# Changing a nanobody against Drosophila GEO12082p1

A methionine stands out on the helical surface of GEO12082p1, a Drosophila protein and the target here. In the starting model, it meets both the framework and the long CDR3 loop of the binder, a nanobody of 118 residues.

Target sequence: MFRRTNADPVIRQFILRTAVLNYLGKSLREQYNEYCLLRTQHENIRLKTASDQELEDLPTLSELFEMQQLKTAATHRLLMREYQELLAYMMDKSDLWDSQEYFKAKSALGAAIHNLRVCAPTKPMD

Starting nanobody: QVQLQESGGGLVQAGGSLRLSCAASGTTSSVLATGWYRQAPGKERELVAGILLFGYTYYADSVKSRFTISRDNAKNTVYLQMNSLKPEDTAVYYCAAFDVERLSGFYWGQGTQVTVSS

Modelled complex:
Amino acid sequence: MFRRTNADPVIRQFILRTAVLNYLGKSLREQYNEYCLLRTQHENIRLKTASDQELEDLPTLSELFEMQQLKTAATHRLLMREYQELLAYMMDKSDLWDSQEYFKAKSALGAAIHNLRVCAPTKPMD
Amino acid sequence: QVQLQESGGGLVQAGGSLRLSCAASGTTSSVLATGWYRQAPGKERELVAGILLFGYTYYADSVKSRFTISRDNAKNTVYLQMNSLKPEDTAVYYCAAFDVERLSGFYWGQGTQVTVSS
């Protein structure tokens, strides 16, 4: 009888938390890309390099930019929390690991750290 | 290859303080998630405190508010400041680290003894 992923509570946690990290990482990258595009459009209008139509769109664009900044920041905080929780869990279980799910969890942590470093929304001055 | 060396253990009276150091070589400590563990005789090793790549800190409930973990990137060293020490804190203290850039597993120091007399 063959059982791999559902037999051990620790292995199930690695699978679930790995999937959450990968999902949040993908979401963060997509949201950050959208944030960067909106930031560029918003900066172009603010610097008066925009057409008359772009100037008429500025209030709506400002709302979209602010909403996207908040959404991206919220996803960044969620990924940070899930990264911290999985890493703490792996550190607590450090002497019990010898599985493929362990390597997948490590890979997800590495990807999460990279995304957290690269996909941070613009910080306020001061 | 990452190597960790603990120092700063010793004998101290209850209520006293010690500062443990975990010096890393083979990489920079700014890329390490580092934890302090302790193991008392006859007990399993337990995670006491951790400091993550982005400065987030974790503490076990039994040491919260008494212990402080910090990192000095210039010295490639992580510290555990232990205040208000109790006899229950007596253990061998180990640092362990996870190199987030290499994903090569956990690295362990050899340990430093902390003994708290009543």

All structures and binding effects here come from computation rather than measurement. Numbering is sequential along each chain and follows no antibody scheme.

That methionine is the target's Met91, and the nanobody's Tyr37, Leu47 and Phe106 gather around it. CDR2 covers the target's Met80, Gln84 and Leu87 and extends to Ile113 and Arg117, while CDR3 lies along the target's Lys106 and reaches Trp97. Each candidate alters the nanobody and is compared with the parent sequence, the best design up to that point.

## Serine 29 to phenylalanine

With serine 29 changed to phenylalanine, the predicted interface is likely on a par with that of the parent sequence. Neither side chain at this CDR1 position keeps a lasting contact with the target, so the ring appears to have no surface to cover. The nanobody's Val100 picks up the target's Leu109, to no evident benefit. The change is not kept.

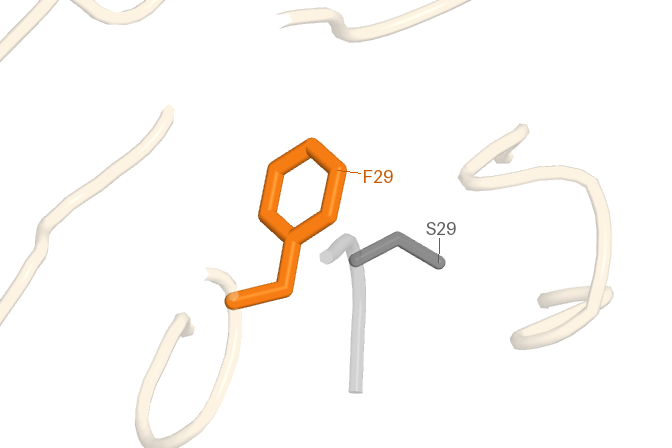
Serine 29 to phenylalanine, with the old binder laid onto the new pose, the old side chain gray and the new one orange; target residues are blue in close-ups, but none is near enough to draw here. Only one of the repeated predictions is pictured each time, with dashes for its possible hydrogen bonds; only those that persist from model to model count as bonds in the text.

## Alanine 33 to aspartate

Once alanine 33 becomes aspartate, the predicted interaction weakens. The alanine, in CDR1, rests against the target's Leu87, whereas the aspartate candidate cannot be placed on the target with confidence. A carboxylate beside a leucine would give up water without finding a polar partner, which may be the trouble. Alanine stays.

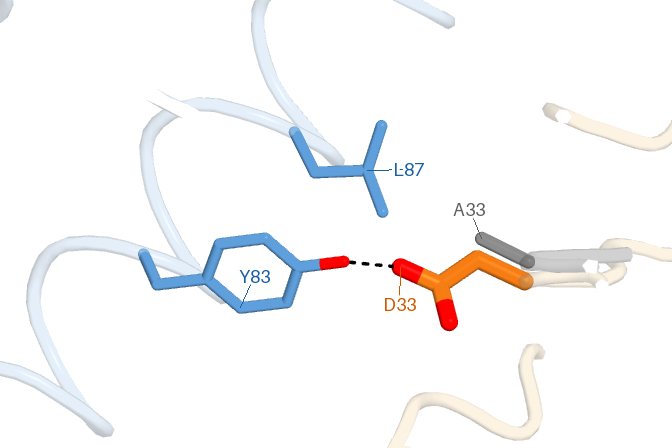
Alanine 33 to aspartate, with the target's Tyr83 and Leu87.

## Alanine 33 to valine and phenylalanine 54 to tyrosine

Compared with the parent sequence, a nanobody with alanine 33 changed to valine and phenylalanine 54 to tyrosine loses predicted affinity. In the parent sequence, Ala33 meets the target's Leu87, and Phe54 of CDR2 lies among the target's Met80, Ile113, Leu116 and Arg117. The candidate has no reliable pose, so its contacts cannot be read. Either the branched valine or the tyrosine hydroxyl could fit poorly, and both changes are dropped.

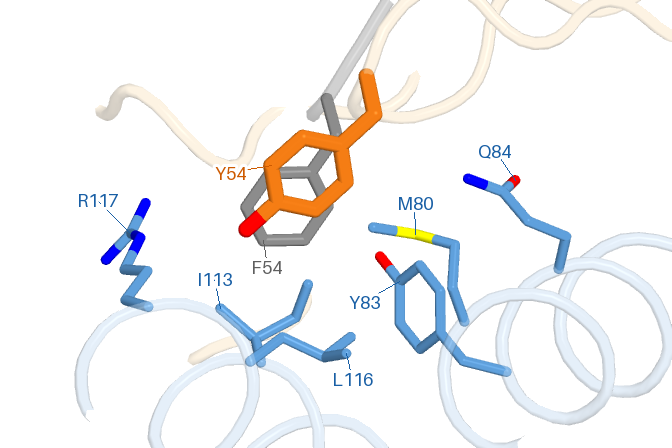
Phenylalanine 54 to tyrosine, with the target's Met80, Tyr83, Gln84, Ile113, Leu116 and Arg117.

## Alanine 33 to valine and serine 104 to phenylalanine

With alanine 33 changed to valine and serine 104 to phenylalanine, predicted binding falls. Ser104, in CDR3, only grazes the target's Lys106 beforehand, and the position of the altered nanobody is again uncertain. Every candidate that enlarges residue 33 loses a dependable pose, which suggests little room beside the target's Leu87. Valine is never tested alone, however, so its partners may share the responsibility. Neither change is kept.

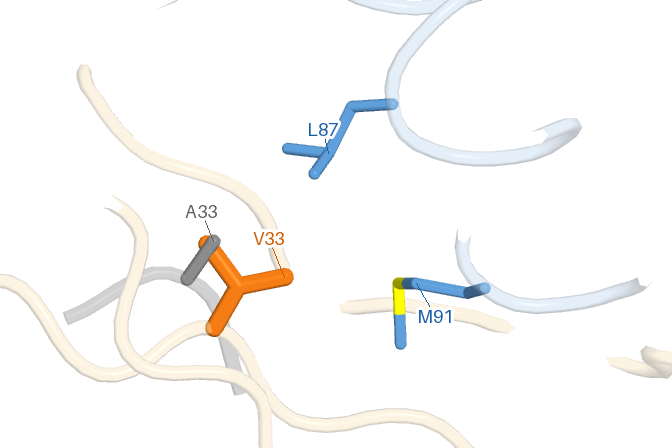
Alanine 33 to valine, with the target's Leu87 and Met91.

## Phenylalanine 98 to aspartate

Changing phenylalanine 98 to aspartate gives a predicted interface about as good as that of the parent sequence. The CDR3 ring lies against the target's Leu87, Lys106 and Leu109. Aspartate leaves the leucines but forms a salt bridge with Lys106 and a hydrogen bond to the target's Tyr102, while the nanobody's Trp108 reaches the target's Trp97. The new interactions plausibly offset the lost hydrophobic contact. With no net gain, phenylalanine stays.

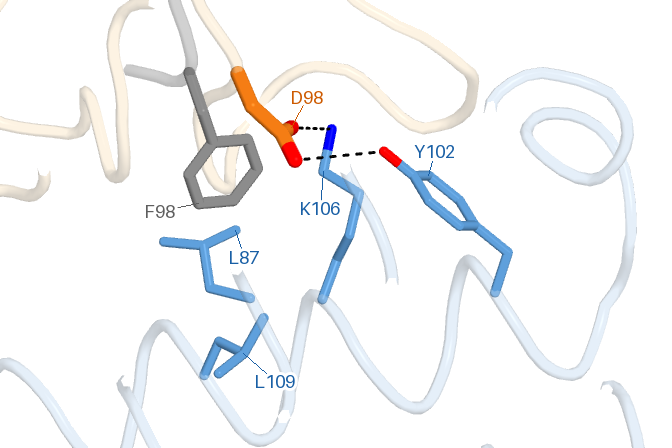
Phenylalanine 98 to aspartate, with the target's Leu87, Tyr102, Lys106 and Leu109.

## Leucine 103 to isoleucine

Once leucine 103 becomes isoleucine, the modelled interaction strengthens. Both CDR3 residues make a backbone hydrogen bond to the target's Lys106, but the leucine side chain leans on that lysine, whereas isoleucine meets the target's Trp97. The nanobody's Ser104 also gains Trp97, and its Val100 gains Lys106. Isoleucine branches closer to the backbone, and that shape may seat the whole loop more favorably. This candidate becomes the parent sequence.

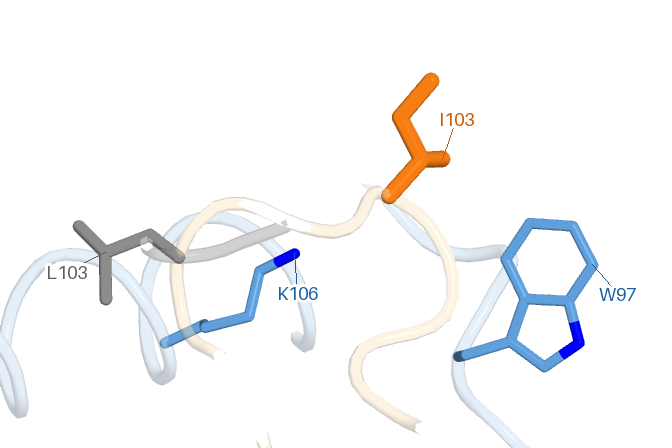
Leucine 103 to isoleucine, with the old binder laid onto the new pose and the target's Trp97 and Lys106 drawn.

## Arginine 102 to tyrosine

Relative to the parent sequence, changing arginine 102 to tyrosine leaves predicted affinity essentially unchanged. This CDR3 position hydrogen bonds to the target's Lys106 through its backbone in both models. Such a bond needs no particular side chain, which probably explains why an aromatic ring can stand in for a positive charge. Arginine is retained.

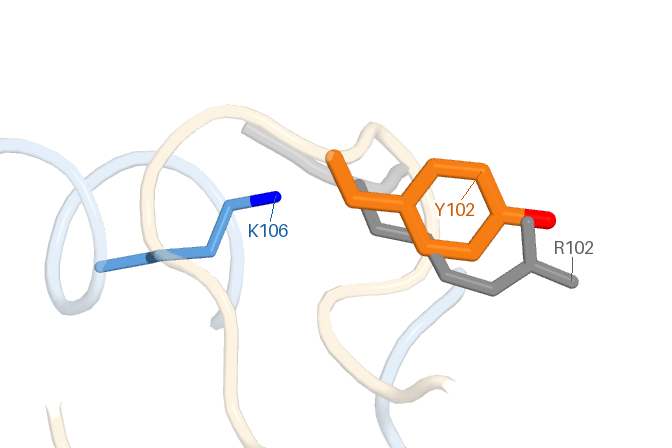
Arginine 102 to tyrosine, with the target's Lys106.

## Phenylalanine 54 to methionine and tyrosine 56 to glutamine

With phenylalanine 54 changed to methionine and tyrosine 56 to glutamine, predicted binding stays about level. Phe54 spans the target's Met80, Tyr83, Ile113 and Leu116, of which methionine keeps only Met80. Further along CDR2, glutamine preserves the tyrosine's contact with the target's Gln84 and adds a hydrogen bond to it.

Elsewhere, the nanobody's Leu32 gains the target's Tyr83 and Leu87, and its Tyr37 settles against Met91. Its Phe98 loses the target's Tyr102, and its Ile103 loses the backbone bond to Lys106. Gains and losses seem to cancel, though the separate effects of the two changes are unknown. Neither is carried forward.

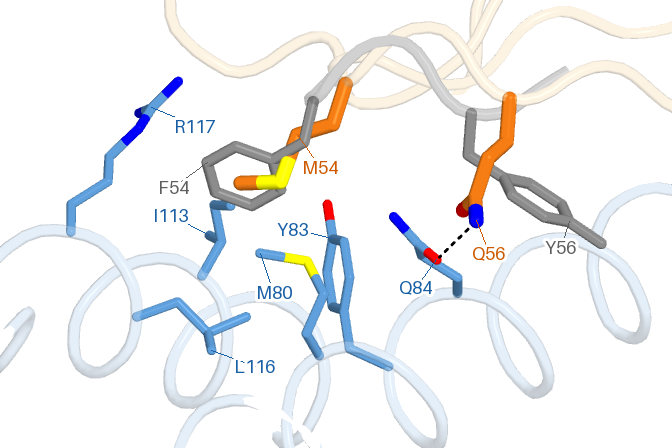
Phenylalanine 54 to methionine and tyrosine 56 to glutamine, with the target's Met80, Tyr83, Gln84, Ile113, Leu116 and Arg117.

## Isoleucine 103 to valine

The predicted interface after changing isoleucine 103 to valine is likely equal to that of the parent sequence. Valine keeps both the contact with the target's Trp97 and the backbone bond to Lys106. It branches as isoleucine does but has one carbon fewer, and that carbon appears to contribute little. Isoleucine stays.

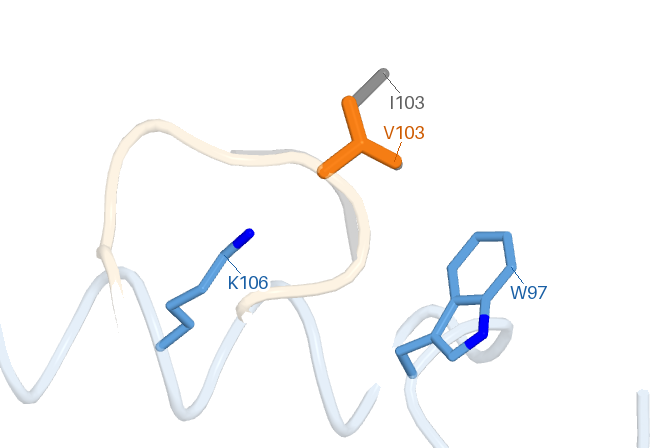
Isoleucine 103 to valine, with the target's Trp97 and Lys106.

## Tyrosine 56 to isoleucine

Once tyrosine 56 becomes isoleucine, the predicted interaction weakens. Both side chains touch the target's Gln84, so the contacts alone do not explain the loss. A flat ring or a long neutral amide may suit that glutamine better than a branched hydrocarbon does. The change is discarded.

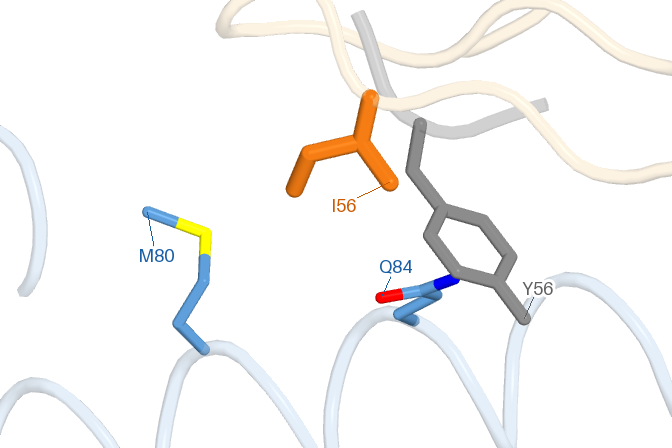
Tyrosine 56 to isoleucine, with the target's Met80 and Gln84.

## Leucine 52 to serine

Against the parent sequence, changing leucine 52 to serine brings a gain in predicted affinity. The CDR2 leucine touches the target's Gln84 and Leu87, while serine gives up that packing and hydrogen bonds to Gln84. The nanobody's Tyr56 now reaches the target's Met80, its Tyr58 reaches Ala88, and its Phe98 exchanges Leu109 for Met90. The small polar residue probably helps both by pairing with the glutamine and by letting neighboring rings approach. Ser52 joins Ile103 in the parent sequence.

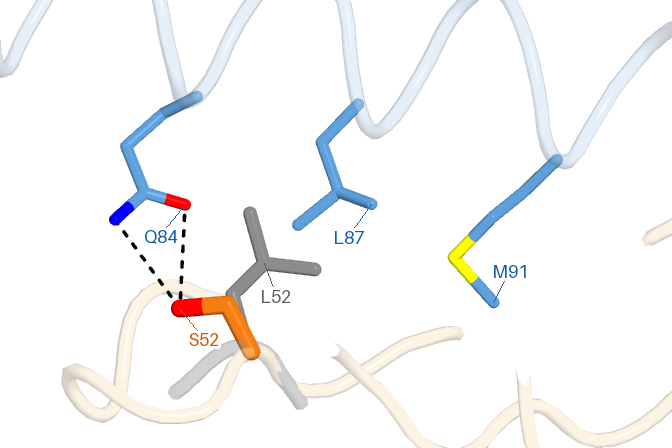
Leucine 52 to serine, with the target's Gln84, Leu87 and Met91.

## Tyrosine 56 to aspartate

With tyrosine 56 changed to aspartate, predicted binding falls. The tyrosine now covers the target's Met80 as well as Gln84. Aspartate stays against Gln84 and hydrogen bonds to it, but Met80 is lost, as is the bond from the nanobody's Ser52 to Gln84. The nanobody's Phe98 also shifts from the target's Met91 back to Leu109. The new hydrogen bond thus seems merely to replace an existing one, at the cost of the ring's coverage. Tyrosine stays.

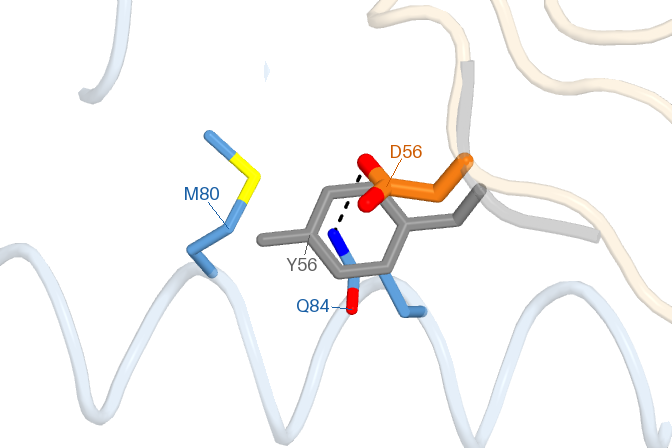
Tyrosine 56 to aspartate, with the target's Met80 and Gln84.

## Tyrosine 58 to phenylalanine and valine 100 to leucine

Changing tyrosine 58 to phenylalanine and valine 100 to leucine gives a predicted interface likely better than that of the parent sequence. In CDR2, the ring at 58 keeps the target's Ala88 and, without its hydroxyl, also meets Met91. In CDR3, the longer leucine keeps the target's Lys106 and extends to Gly110, where the absence of a side chain leaves room. The nanobody's Asp99 adds a backbone hydrogen bond to Lys106. Both changes plausibly improve nonpolar fit, but neither can be credited alone. Both enter the parent sequence.

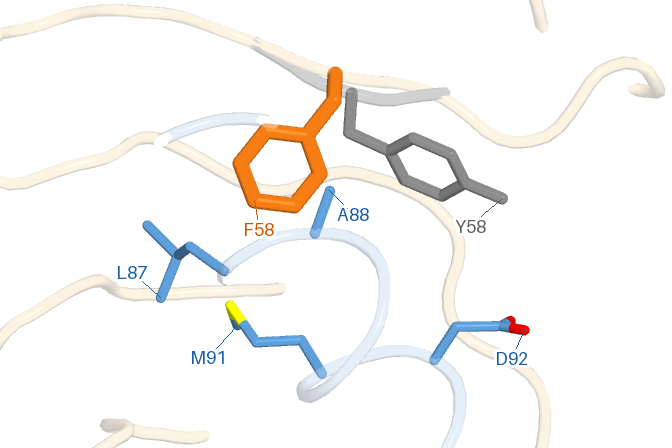
Tyrosine 58 to phenylalanine, with the target's Leu87, Ala88, Met91 and Asp92.

## Leucine 32 to tryptophan

Once leucine 32 becomes tryptophan, the modelled interaction weakens. The CDR1 leucine touches the target's Leu109, and tryptophan spreads further, over Lys106, Gly110 and Ile113. Meanwhile the nanobody's Phe98 loses the target's Met90 and Met91, and its Leu100 loses Lys106. The large ring appears to crowd CDR3, so its extra contacts come at its neighbors' expense. Leucine stays.

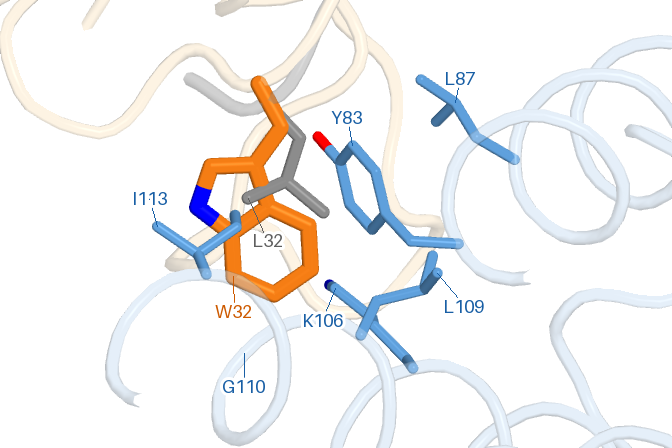
Leucine 32 to tryptophan, with the target's Tyr83, Leu87, Lys106, Leu109, Gly110 and Ile113.

## Isoleucine 103 to proline

Compared with the parent sequence, changing isoleucine 103 to proline makes no clear difference to predicted affinity. By this stage the isoleucine only brushes the target's Trp97 and Lys106. Proline does likewise, with equally faint contact to the target's Tyr102 and Phe103. Isoleucine, valine and proline all restrict the backbone more than leucine does, so this position may matter mainly for loop shape. Isoleucine is retained.

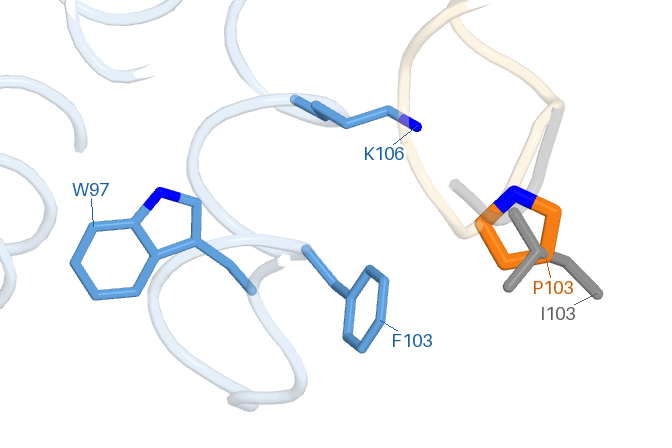
Isoleucine 103 to proline, with the target's Trp97, Phe103 and Lys106.

## The final design

The best design overall carries leucine 52 to serine, tyrosine 58 to phenylalanine, valine 100 to leucine and leucine 103 to isoleucine. It is predicted to bind far better than the starting nanobody, and its interface is modelled with confidence.

Final nanobody: QVQLQESGGGLVQAGGSLRLSCAASGTTSSVLATGWYRQAPGKERELVAGISLFGYTFYADSVKSRFTISRDNAKNTVYLQMNSLKPEDTAVYYCAAFDLERISGFYWGQGTQVTVSS

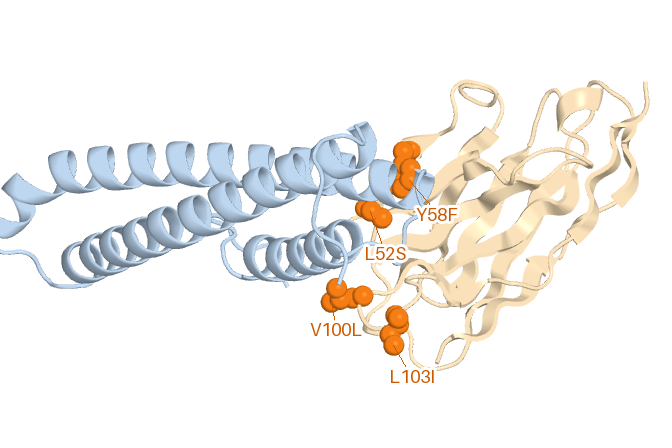
The whole final complex, with the target pale blue, the binder pale orange and the side chains that differ from the start as orange spheres.

## What this target wants from a binder

The predictions favor close, largely nonpolar contact around the target's Leu87 and Met91, supplied by the nanobody's Ala33, Tyr37, Leu47, Phe58, Phe98 and Phe106. Position 33 appears to need a small side chain, whereas 98 tolerates an aspartate that pairs with the target's Lys106. The nanobody's Phe54 covers the patch formed by the target's Met80, Tyr83, Ile113, Leu116 and Arg117, although methionine is tolerated there when combined with glutamine at 56.

At the target's Gln84, the predictions favor a small hydrogen-bonding residue at nanobody position 52, with tyrosine alongside at 56. Along the target's Lys106, they favor backbone hydrogen bonds from CDR3 positions 99 and 102, leucine at 100 (tested only with Phe58), and isoleucine, valine or proline at 103.

They disfavor aspartate and probably any added bulk at nanobody position 33, isoleucine or aspartate at 56, and tryptophan at 32, where a larger side chain seems to displace contacts the binder already makes.